A minibinder against bacterial protein-L-isoaspartate O-methyltransferase

A phenylalanine in one of the target's loops, with a second right beside it, is the landmark of this site, and the binder gathers a cluster of hydrophobic side chains around it. The target is a bacterial protein-L-isoaspartate O-methyltransferase, and the binder has 86 residues. All structures here are models, and the effects on binding are predicted from them, not measured.

Target sequence: MRYSDEEIRKYFMQLDRSRFIDEQKELAVLDRPLPIGHGQTISQPSLVLTMTLKLELDSEDKVLEIGTGSGFQTALLSKFSHAVYTVERIRALHERARERLTDLGYRNIHFHYGDGHEGWEEHAPYDKIMVTAAAEEMPENLIKQLAPGGRMIIPVGSFFGQELKLIEKDDKGRISESTIEHVMFVKFKKDVE

Starting binder: QDFDFSDPKDIKLFTKMTIKMLKRLGAKKIKVKIYKNKKGNLVFTFPFIKKGKKATFIVTVLEEDGEPFLDAILEDENGNAIPSFD

Co-folded model of the target and the binder:
Amino acid sequence: MRYSDEEIRKYFMQLDRSRFIDEQKELAVLDRPLPIGHGQTISQPSLVLTMTLKLELDSEDKVLEIGTGSGFQTALLSKFSHAVYTVERIRALHERARERLTDLGYRNIHFHYGDGHEGWEEHAPYDKIMVTAAAEEMPENLIKQLAPGGRMIIPVGSFFGQELKLIEKDDKGRISESTIEHVMFVKFKKDVE
Amino acid sequence: QDFDFSDPKDIKLFTKMTIKMLKRLGAKKIKVKIYKNKKGNLVFTFPFIKKGKKATFIVTVLEEDGEPFLDAILEDENGNAIPSFD
């Protein structure tokens, strides 16, 4: 059953971002990105909400997240999905997010330390895909792992021209692409650290 | 494109490319201020006007584990963060 925007907003307003950072917790209430180490940030809350709403999450959804980061976005996806498969290329962030999300009681999250450009093929296809780092080009491997009828949201472009894209795959596998807004995310890097 | 923010030529190029991006997104009367914050990080501020409203694009050059990265935010005239140029 698809969740309403109101249900998602209600839970989002209860979600305490300070539980997803280890330093500068007093700044967690601000609607801005905050550094979390390793050249990464915990995303701006209003942008997290916008991206989540655009996925049109359903209680039966199998969701792939590229860029676990702090786990803040992961927690929101977990609440409104059957299962979340999340990939993080930075070992320290992967380990900390897994610990944090487990301690906070999220039980439907599967964690993978790996190169996000490869997705997580073992458990593909996914009903919904969210990418939280800007790709210079559209990652074809992720599109291949998107289920028919699925939706993917991804920032694409360089620092000087990033657009938040919505990708939809119809029941026949045909791809449509639309631009939601112009955004600024950290770079979607290959390989692991 | 990678930038060396210790090189004045790269600072100028970054500034020029950022202004070009802002103009493409409809910004007018774009100004630039470059300074170092309390922690010694280079900060670029780009106040501008779009659709008659004032806004500021702010870029801070950060470093963690020896790797540079950019932290960028868009603020309205009251200093409140806004999520996009649209």
């Amino acid at each position: 059953m698809r969740y309403s925007d109101e249900e998602i907003r209600k839970y989002f307003m209860q979600l305490d971002r300070s539980r997803f950072i280890d330093e500068q917790k007093e700044l967690a209430v601000l609607d801005r990105p905050l550094p979390i180490g390793h050249g990464q940030t915990i995303s701006q809350p209003s942008l997290v909400l916008t991206m989540t709403l655009k996925l049109e999450l359903d209680s039966e959804d199998k969701v792939l997240e590229i860029g676990t980061g702090s786990g803040f976005q992961t927690a929101l996806l977990s609440k409104f999905s059957h299962a979340v498969y999340t990939v993080e290329r930075i070992r320290a962030l992967h380990e900390r997010a897994r610990e944090r999300l487990t301690d906070l009681g999220y039980r439907n999250i599967h964690f993978h330390y790996g190169d996000g450009h490869e997705g997580w093929e073992e458990h593909a296809p996914y009903d919904k895909i969210m990418v939280t780092a800007a790709a210079e080009e559209m990652p074809e491997n992720l599109i291949k792992q998107l289920a028919p009828g699925g939706r993917m949201i991804i920032p694409v472009g360089s620092f000087f021209g990033q657009e938040l894209k919505l990708i939809e795959k119809d029941d026949k596998g045909r791809i449509s692409e639309s631009t939601i807004e112009h955004v600024m995310f950290v770079k979607f890097k290959k390989d692991v650290e | 494109q990678d930038f060396d923010f210790s090189d004045p030529k790269d600072i100028k190029l970054f500034t020029k490319m950022t202004i070009k991006m802002l103009k493409r997104l409809g910004a007018k009367k774009i100004k630039v201020k470059i300074y170092k914050n309390k922690k010694g990080n280079l900060v670029f501020t780009f106040p501008f006007i779009k659709k008659g409203k004032k806004a500021t694009f702010i870029v801070t050059v950060l470093e963690e584990d020896g790797e540079p990265f950019l932290d960028a935010i868009l603020e309205d005239e009251n200093g409140n963060a806004i999520p996009s140029f649209d």

That landmark is the target's Phe159. The binder meets it and Phe160 mainly with its first helix and its third and fourth strands. Those strands also reach the target's stretch from Arg32 to Gly39, while the binder's tail lies against Glu181, His182 and Met184.

The first variant puts D71F in the binder's fourth strand, and predicted binding is greatly improved. Asp71 only grazes the target's Pro33, whereas the phenyl ring lies against Pro33, Leu34, Pro35 and Thr41, and binder Leu62 now reaches Pro35 too. This largely nonpolar patch probably suits a broad ring much better than a carboxylate, which is costly to strip of water. The variant becomes the running best.

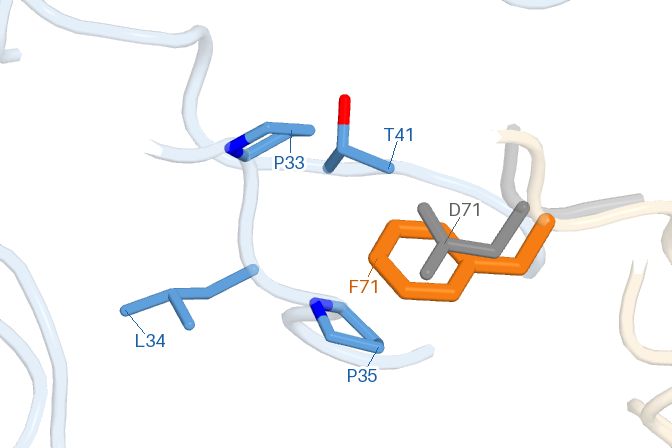
D71F beside target Pro33, Leu34, Pro35 and Thr41, with the old side chain gray, the new one orange and target residues blue. Throughout, dashed lines are the polar contacts of just the one model drawn; a bond that most other predictions lack is treated as absent in the text.

With M17K in the first helix and P83H in the tail, predicted affinity is essentially unchanged. Lys17 touches the target's Phe160 as methionine does. His83 keeps the proline's contact with target Gln44, adds Ser46 and Leu47, and hydrogen-bonds to Ser46 and Glu181. The new bonds may only replace ones these groups would make with water. Neither substitution is kept.

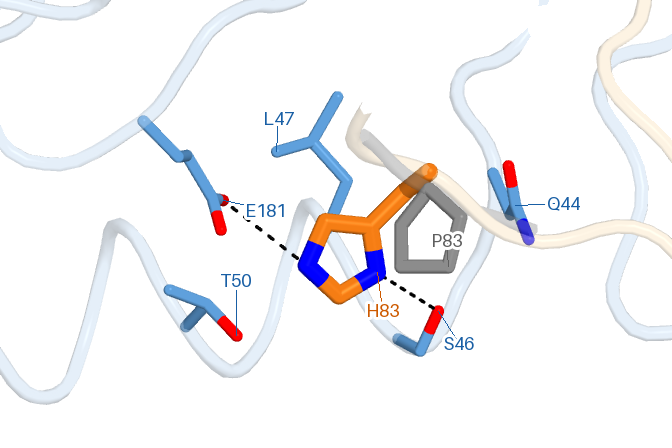
P83H with target Gln44, Ser46, Leu47, Thr50 and Glu181.

Combining A72P in the fourth strand with I82L in the tail makes the modelled interaction stronger. Pro72 retains alanine's contact with target Phe159 and extends to Met184, which Leu82 brushes and binder Leu74 now also meets. Better hydrophobic cover of Met184 is a plausible cause, though the credit cannot be divided between the substitutions. Both join D71F in the running best.

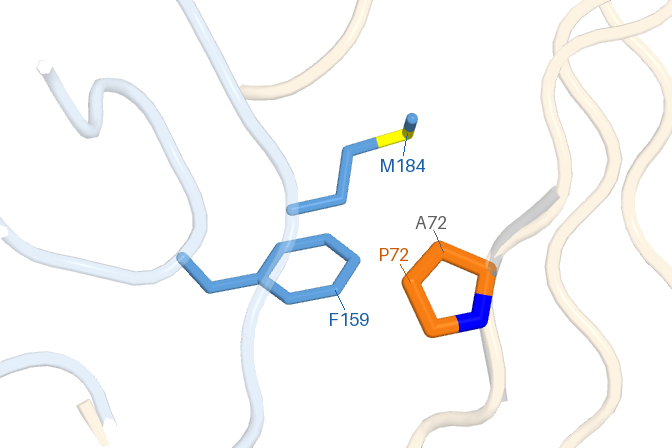
A72P with target Phe159 and Met184.

I73A, also in the fourth strand, sharply reduces predicted binding. Ile73 rests against the target's Arg32, and alanine has no steady target contact. Binder Leu62 also loses Pro35, and binder Phe69 loses Gln40 and Thr41, suggesting that the isoleucine helps seat this whole edge of the sheet. Ile73 stays.

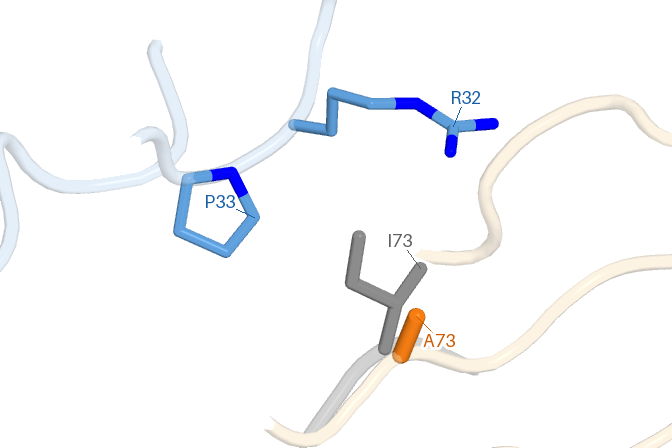
I73A with target Arg32 and Pro33.

On its own, M17K leaves the ranking about where it is. Both side chains touch target Phe160, presumably because lysine's methylene groups can stand in for methionine while its charge stays in water. The running best keeps Met17.

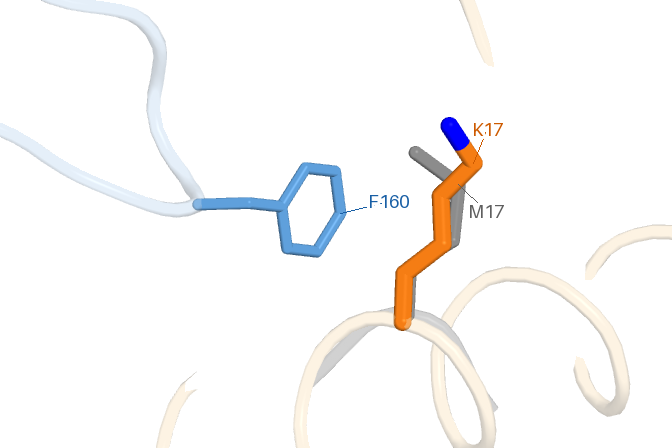
M17K next to target Phe160.

The modelled interface deteriorates with F69M and P72D, both in the fourth strand. Phe69 spans the target's Gly39, Gln40, Thr41 and Val186, while methionine reaches only Gly39 and Gln40. Asp72 still touches target Phe159 and Met184, but sets a charge against nonpolar side chains. Either could be responsible, and both are dropped.

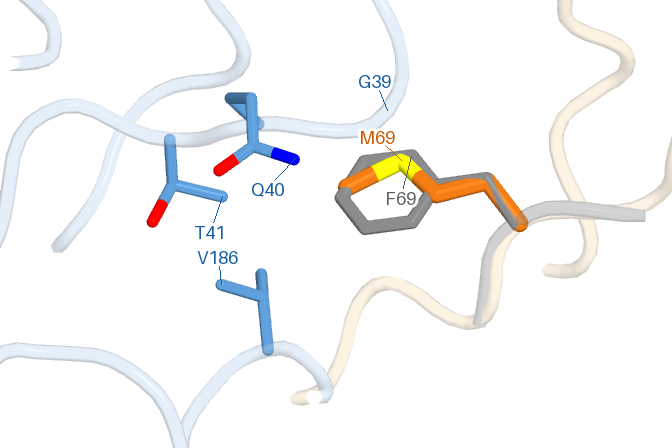
F69M with target Gly39, Gln40, Thr41 and Val186.

Pairing E64L in the third strand with F69Q decreases predicted affinity. Glu64 lies along target Gly37, His38 and Gly39 and hydrogen-bonds to the His38 backbone; leucine just touches His38. Gln69 trades all the ring's contacts for a hydrogen bond to target Lys189, and binder Phe71 slips off Pro33 and Leu34. The new bond apparently cannot repay these losses, and the pair is set aside.

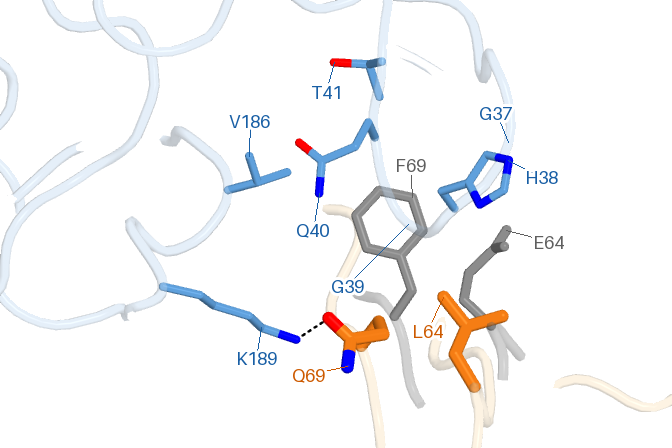
F69Q and E64L with target Gly37 to Thr41, Val186 and Lys189.

M17E makes no appreciable difference to predicted binding. Glutamate takes over methionine's contact with target Phe160. Since either charge is tolerated, the tip of this side chain probably remains solvated. The substitution is not adopted.

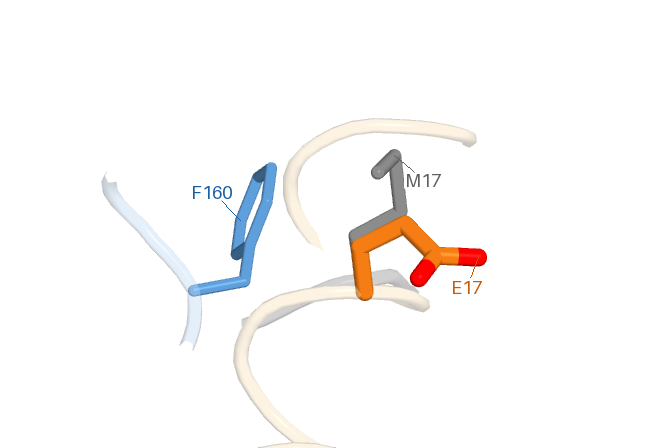
M17E next to target Phe160.

A variant carrying E64T and F69Y ranks about level with the running best. Thr64 touches target His38 and Gly39 without the glutamate's backbone hydrogen bond, and Tyr69 keeps only Gly39 of the phenylalanine's partners. The contacts do not explain why this costs so little, although retaining an aromatic ring at 69 may help. Neither change goes forward.

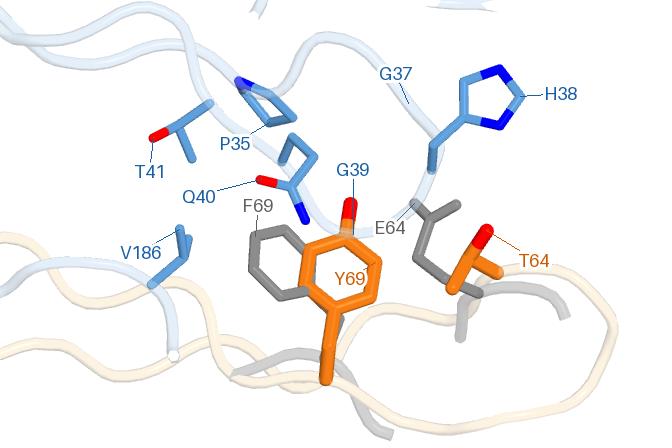
F69Y and E64T with target Pro35, Gly37 to Thr41 and Val186.

After E64D, the modelled interaction is about as strong as before. The shorter acid gives up target Gly37 and moves its hydrogen bond from the backbone of His38 to that of Gly39, while binder Phe69 loses Thr41. This target loop seems able to accept either acid. Glu64 remains.

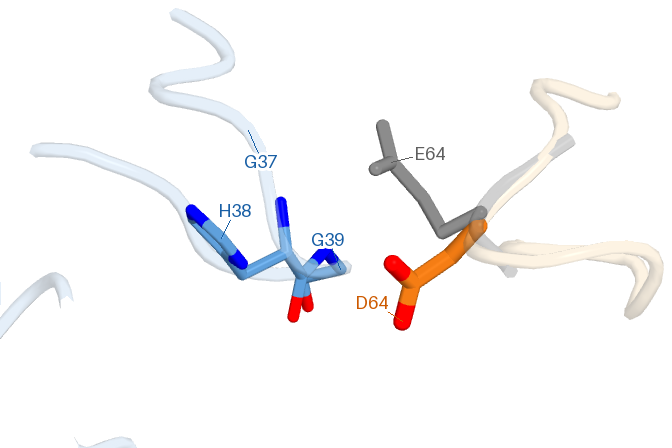
E64D with target Gly37, His38 and Gly39.

L70Y in the fourth strand and A81K in the tail together reduce predicted binding. Tyr70 still meets target Phe159, and Lys81 preserves alanine's Arg32 contact and backbone hydrogen bond to Gln44. However, the target's Arg32 loses its contact with binder Ile73, its salt bridge to Glu75 and its hydrogen bond to the Gly79 backbone. The nearby lysine charge may displace the arginine, though the bulkier tyrosine cannot be excluded. Both are discarded.

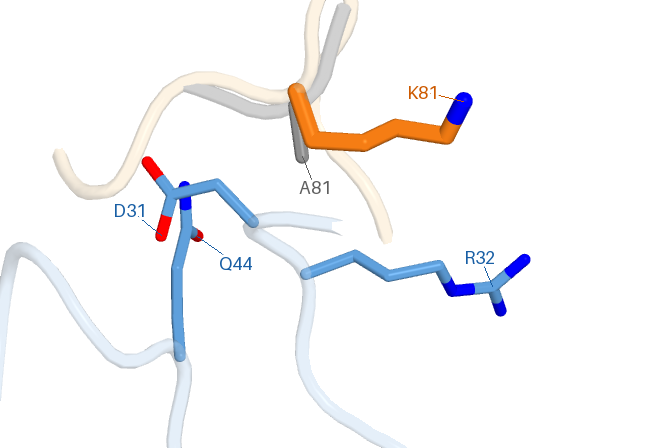
A81K with target Asp31, Arg32 and Gln44.

With F14V in the first helix and V59A in the third strand, the design ranks lower. Phe14 touches both target Phe159 and Phe160, but valine reaches only Phe160, and Ala59 keeps only a glancing hold on Phe159. Binder Phe69 also loses most of its contacts. Shrinking both side chains probably leaves Phe159 poorly enclosed, and the larger residues stay.

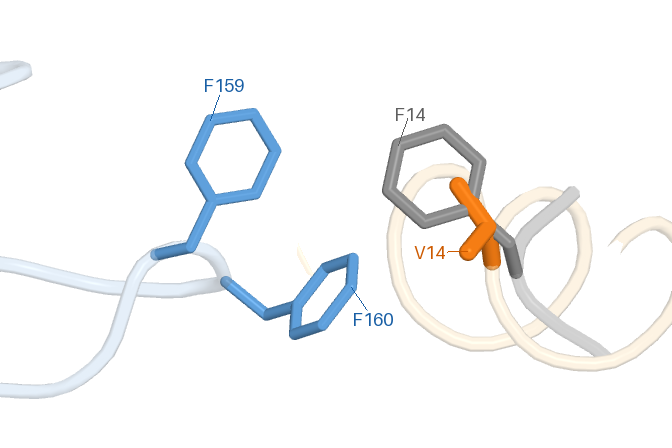
F14V with target Phe159 and Phe160.

Predicted affinity holds steady when M17L accompanies E64D. Leucine replaces methionine against target Phe160, and Asp64 again bonds to the Gly39 backbone instead of that of His38. This fits the tolerance already seen at both positions, and the running best is unaltered.

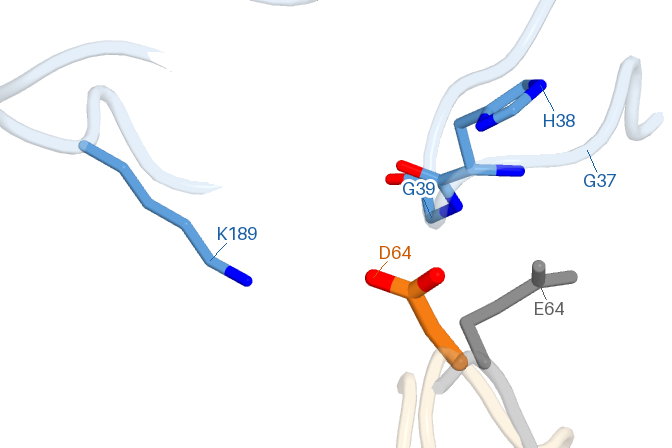
E64D with target Gly37, His38, Gly39 and Lys189.

F71I makes the modelled interaction much weaker. Isoleucine holds target Pro35 and Thr41 but misses Pro33 and Leu34. Further along, binder Leu74 leaves Met184 and Ala81 leaves Arg32. Hydrophobicity alone seems insufficient without the ring's reach and flat face, so Phe71 is retained.

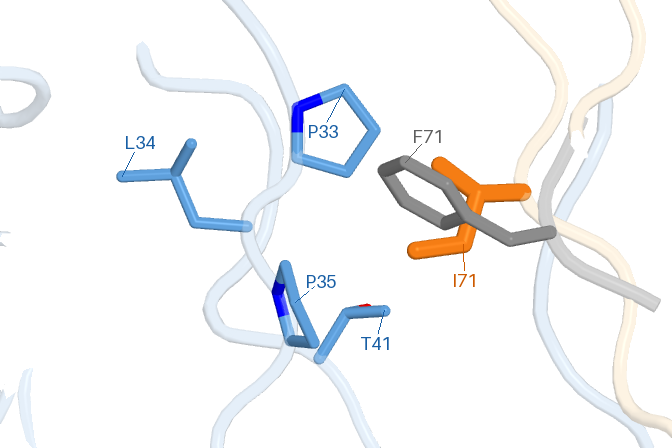
F71I with target Pro33, Leu34, Pro35 and Thr41.

For P83V, predicted affinity decreases. Pro83 skims target Gln44, Ser46, Leu47, Val183 and Met184, whereas valine sits more firmly against Gln44, Ser46 and Leu47 alone. The contacts offer no clear explanation, and proline's rigidity is unlikely to be the whole answer, since the earlier variant containing His83 held level. Proline stays.

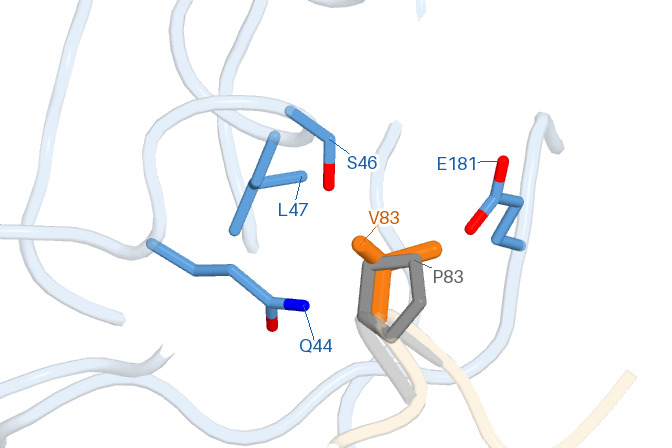
P83V with target Gln44, Ser46, Leu47 and Glu181.

The modelled interface deteriorates markedly with F71V. Valine makes no steady contact with the target's Pro33, Leu34, Pro35 or Thr41, and binder Leu74 again loses Met184. It appears too short to cover the patch and is not kept.

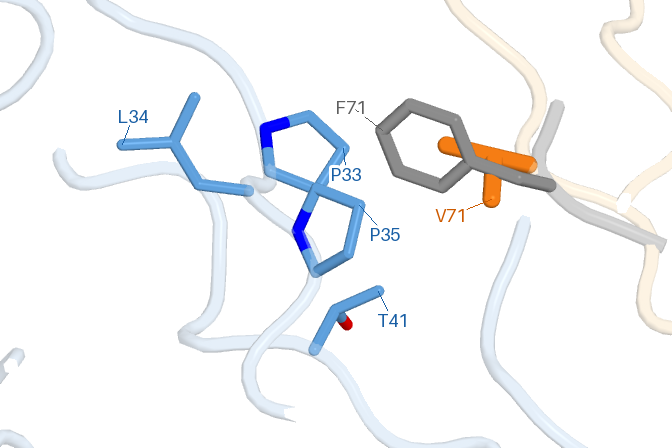
F71V with target Pro33, Leu34, Pro35 and Thr41.

F57Y in the third strand, together with F71S, reduces predicted binding. Tyr57 keeps target Met184 but loses Phe159, while Ser71 has none of the ring's contacts and binder Leu62 leaves Pro35. Losing the ring at 71 probably contributes, though the contacts do not reveal why the drop is milder than with isoleucine or valine. Neither substitution is carried forward.

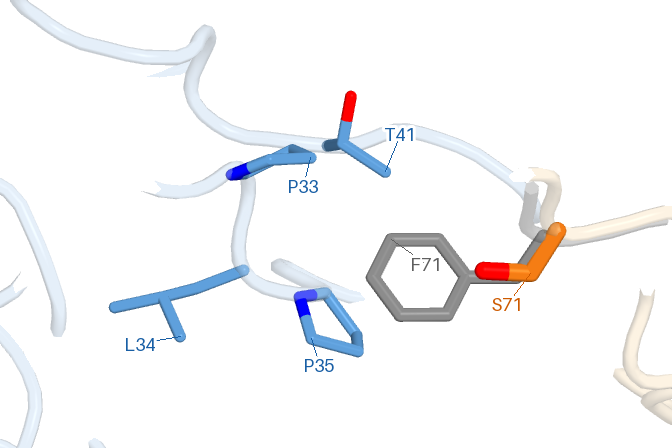
F71S with target Pro33, Leu34, Pro35 and Thr41.

The best design overall carries D71F, A72P and I82L. It ranks far higher than the start, and its interface is modelled with confidence.

Final binder: QDFDFSDPKDIKLFTKMTIKMLKRLGAKKIKVKIYKNKKGNLVFTFPFIKKGKKATFIVTVLEEDGEPFLFPILEDENGNALPSFD

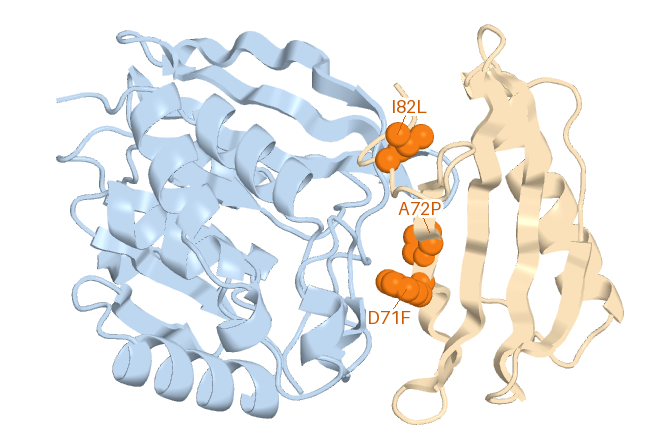
The final complex, with the target pale blue, the binder pale orange and side chains that differ from the start as orange spheres.

The predictions favor, most clearly, phenylalanine at binder position 71, covering the target's Pro33, Leu34, Pro35 and Thr41, and the bulk of Ile73 against Arg32. They also favor nonpolar enclosure of target Phe159 and Met184, supplied by binder Phe14, Phe57, Val59, Leu70, Pro72 and Leu74, although that evidence comes from paired substitutions. An aromatic ring at 69 and proline at 83 look worth keeping. Position 17 is permissive, and 64 accepts aspartate, or threonine alongside Tyr69. The changes to avoid, by these predictions, are small or branched side chains at 71 and trimming Ile73, and more tentatively, opening space around the target's Phe159, placing a charge against it, or crowding Arg32 with a positive neighbor.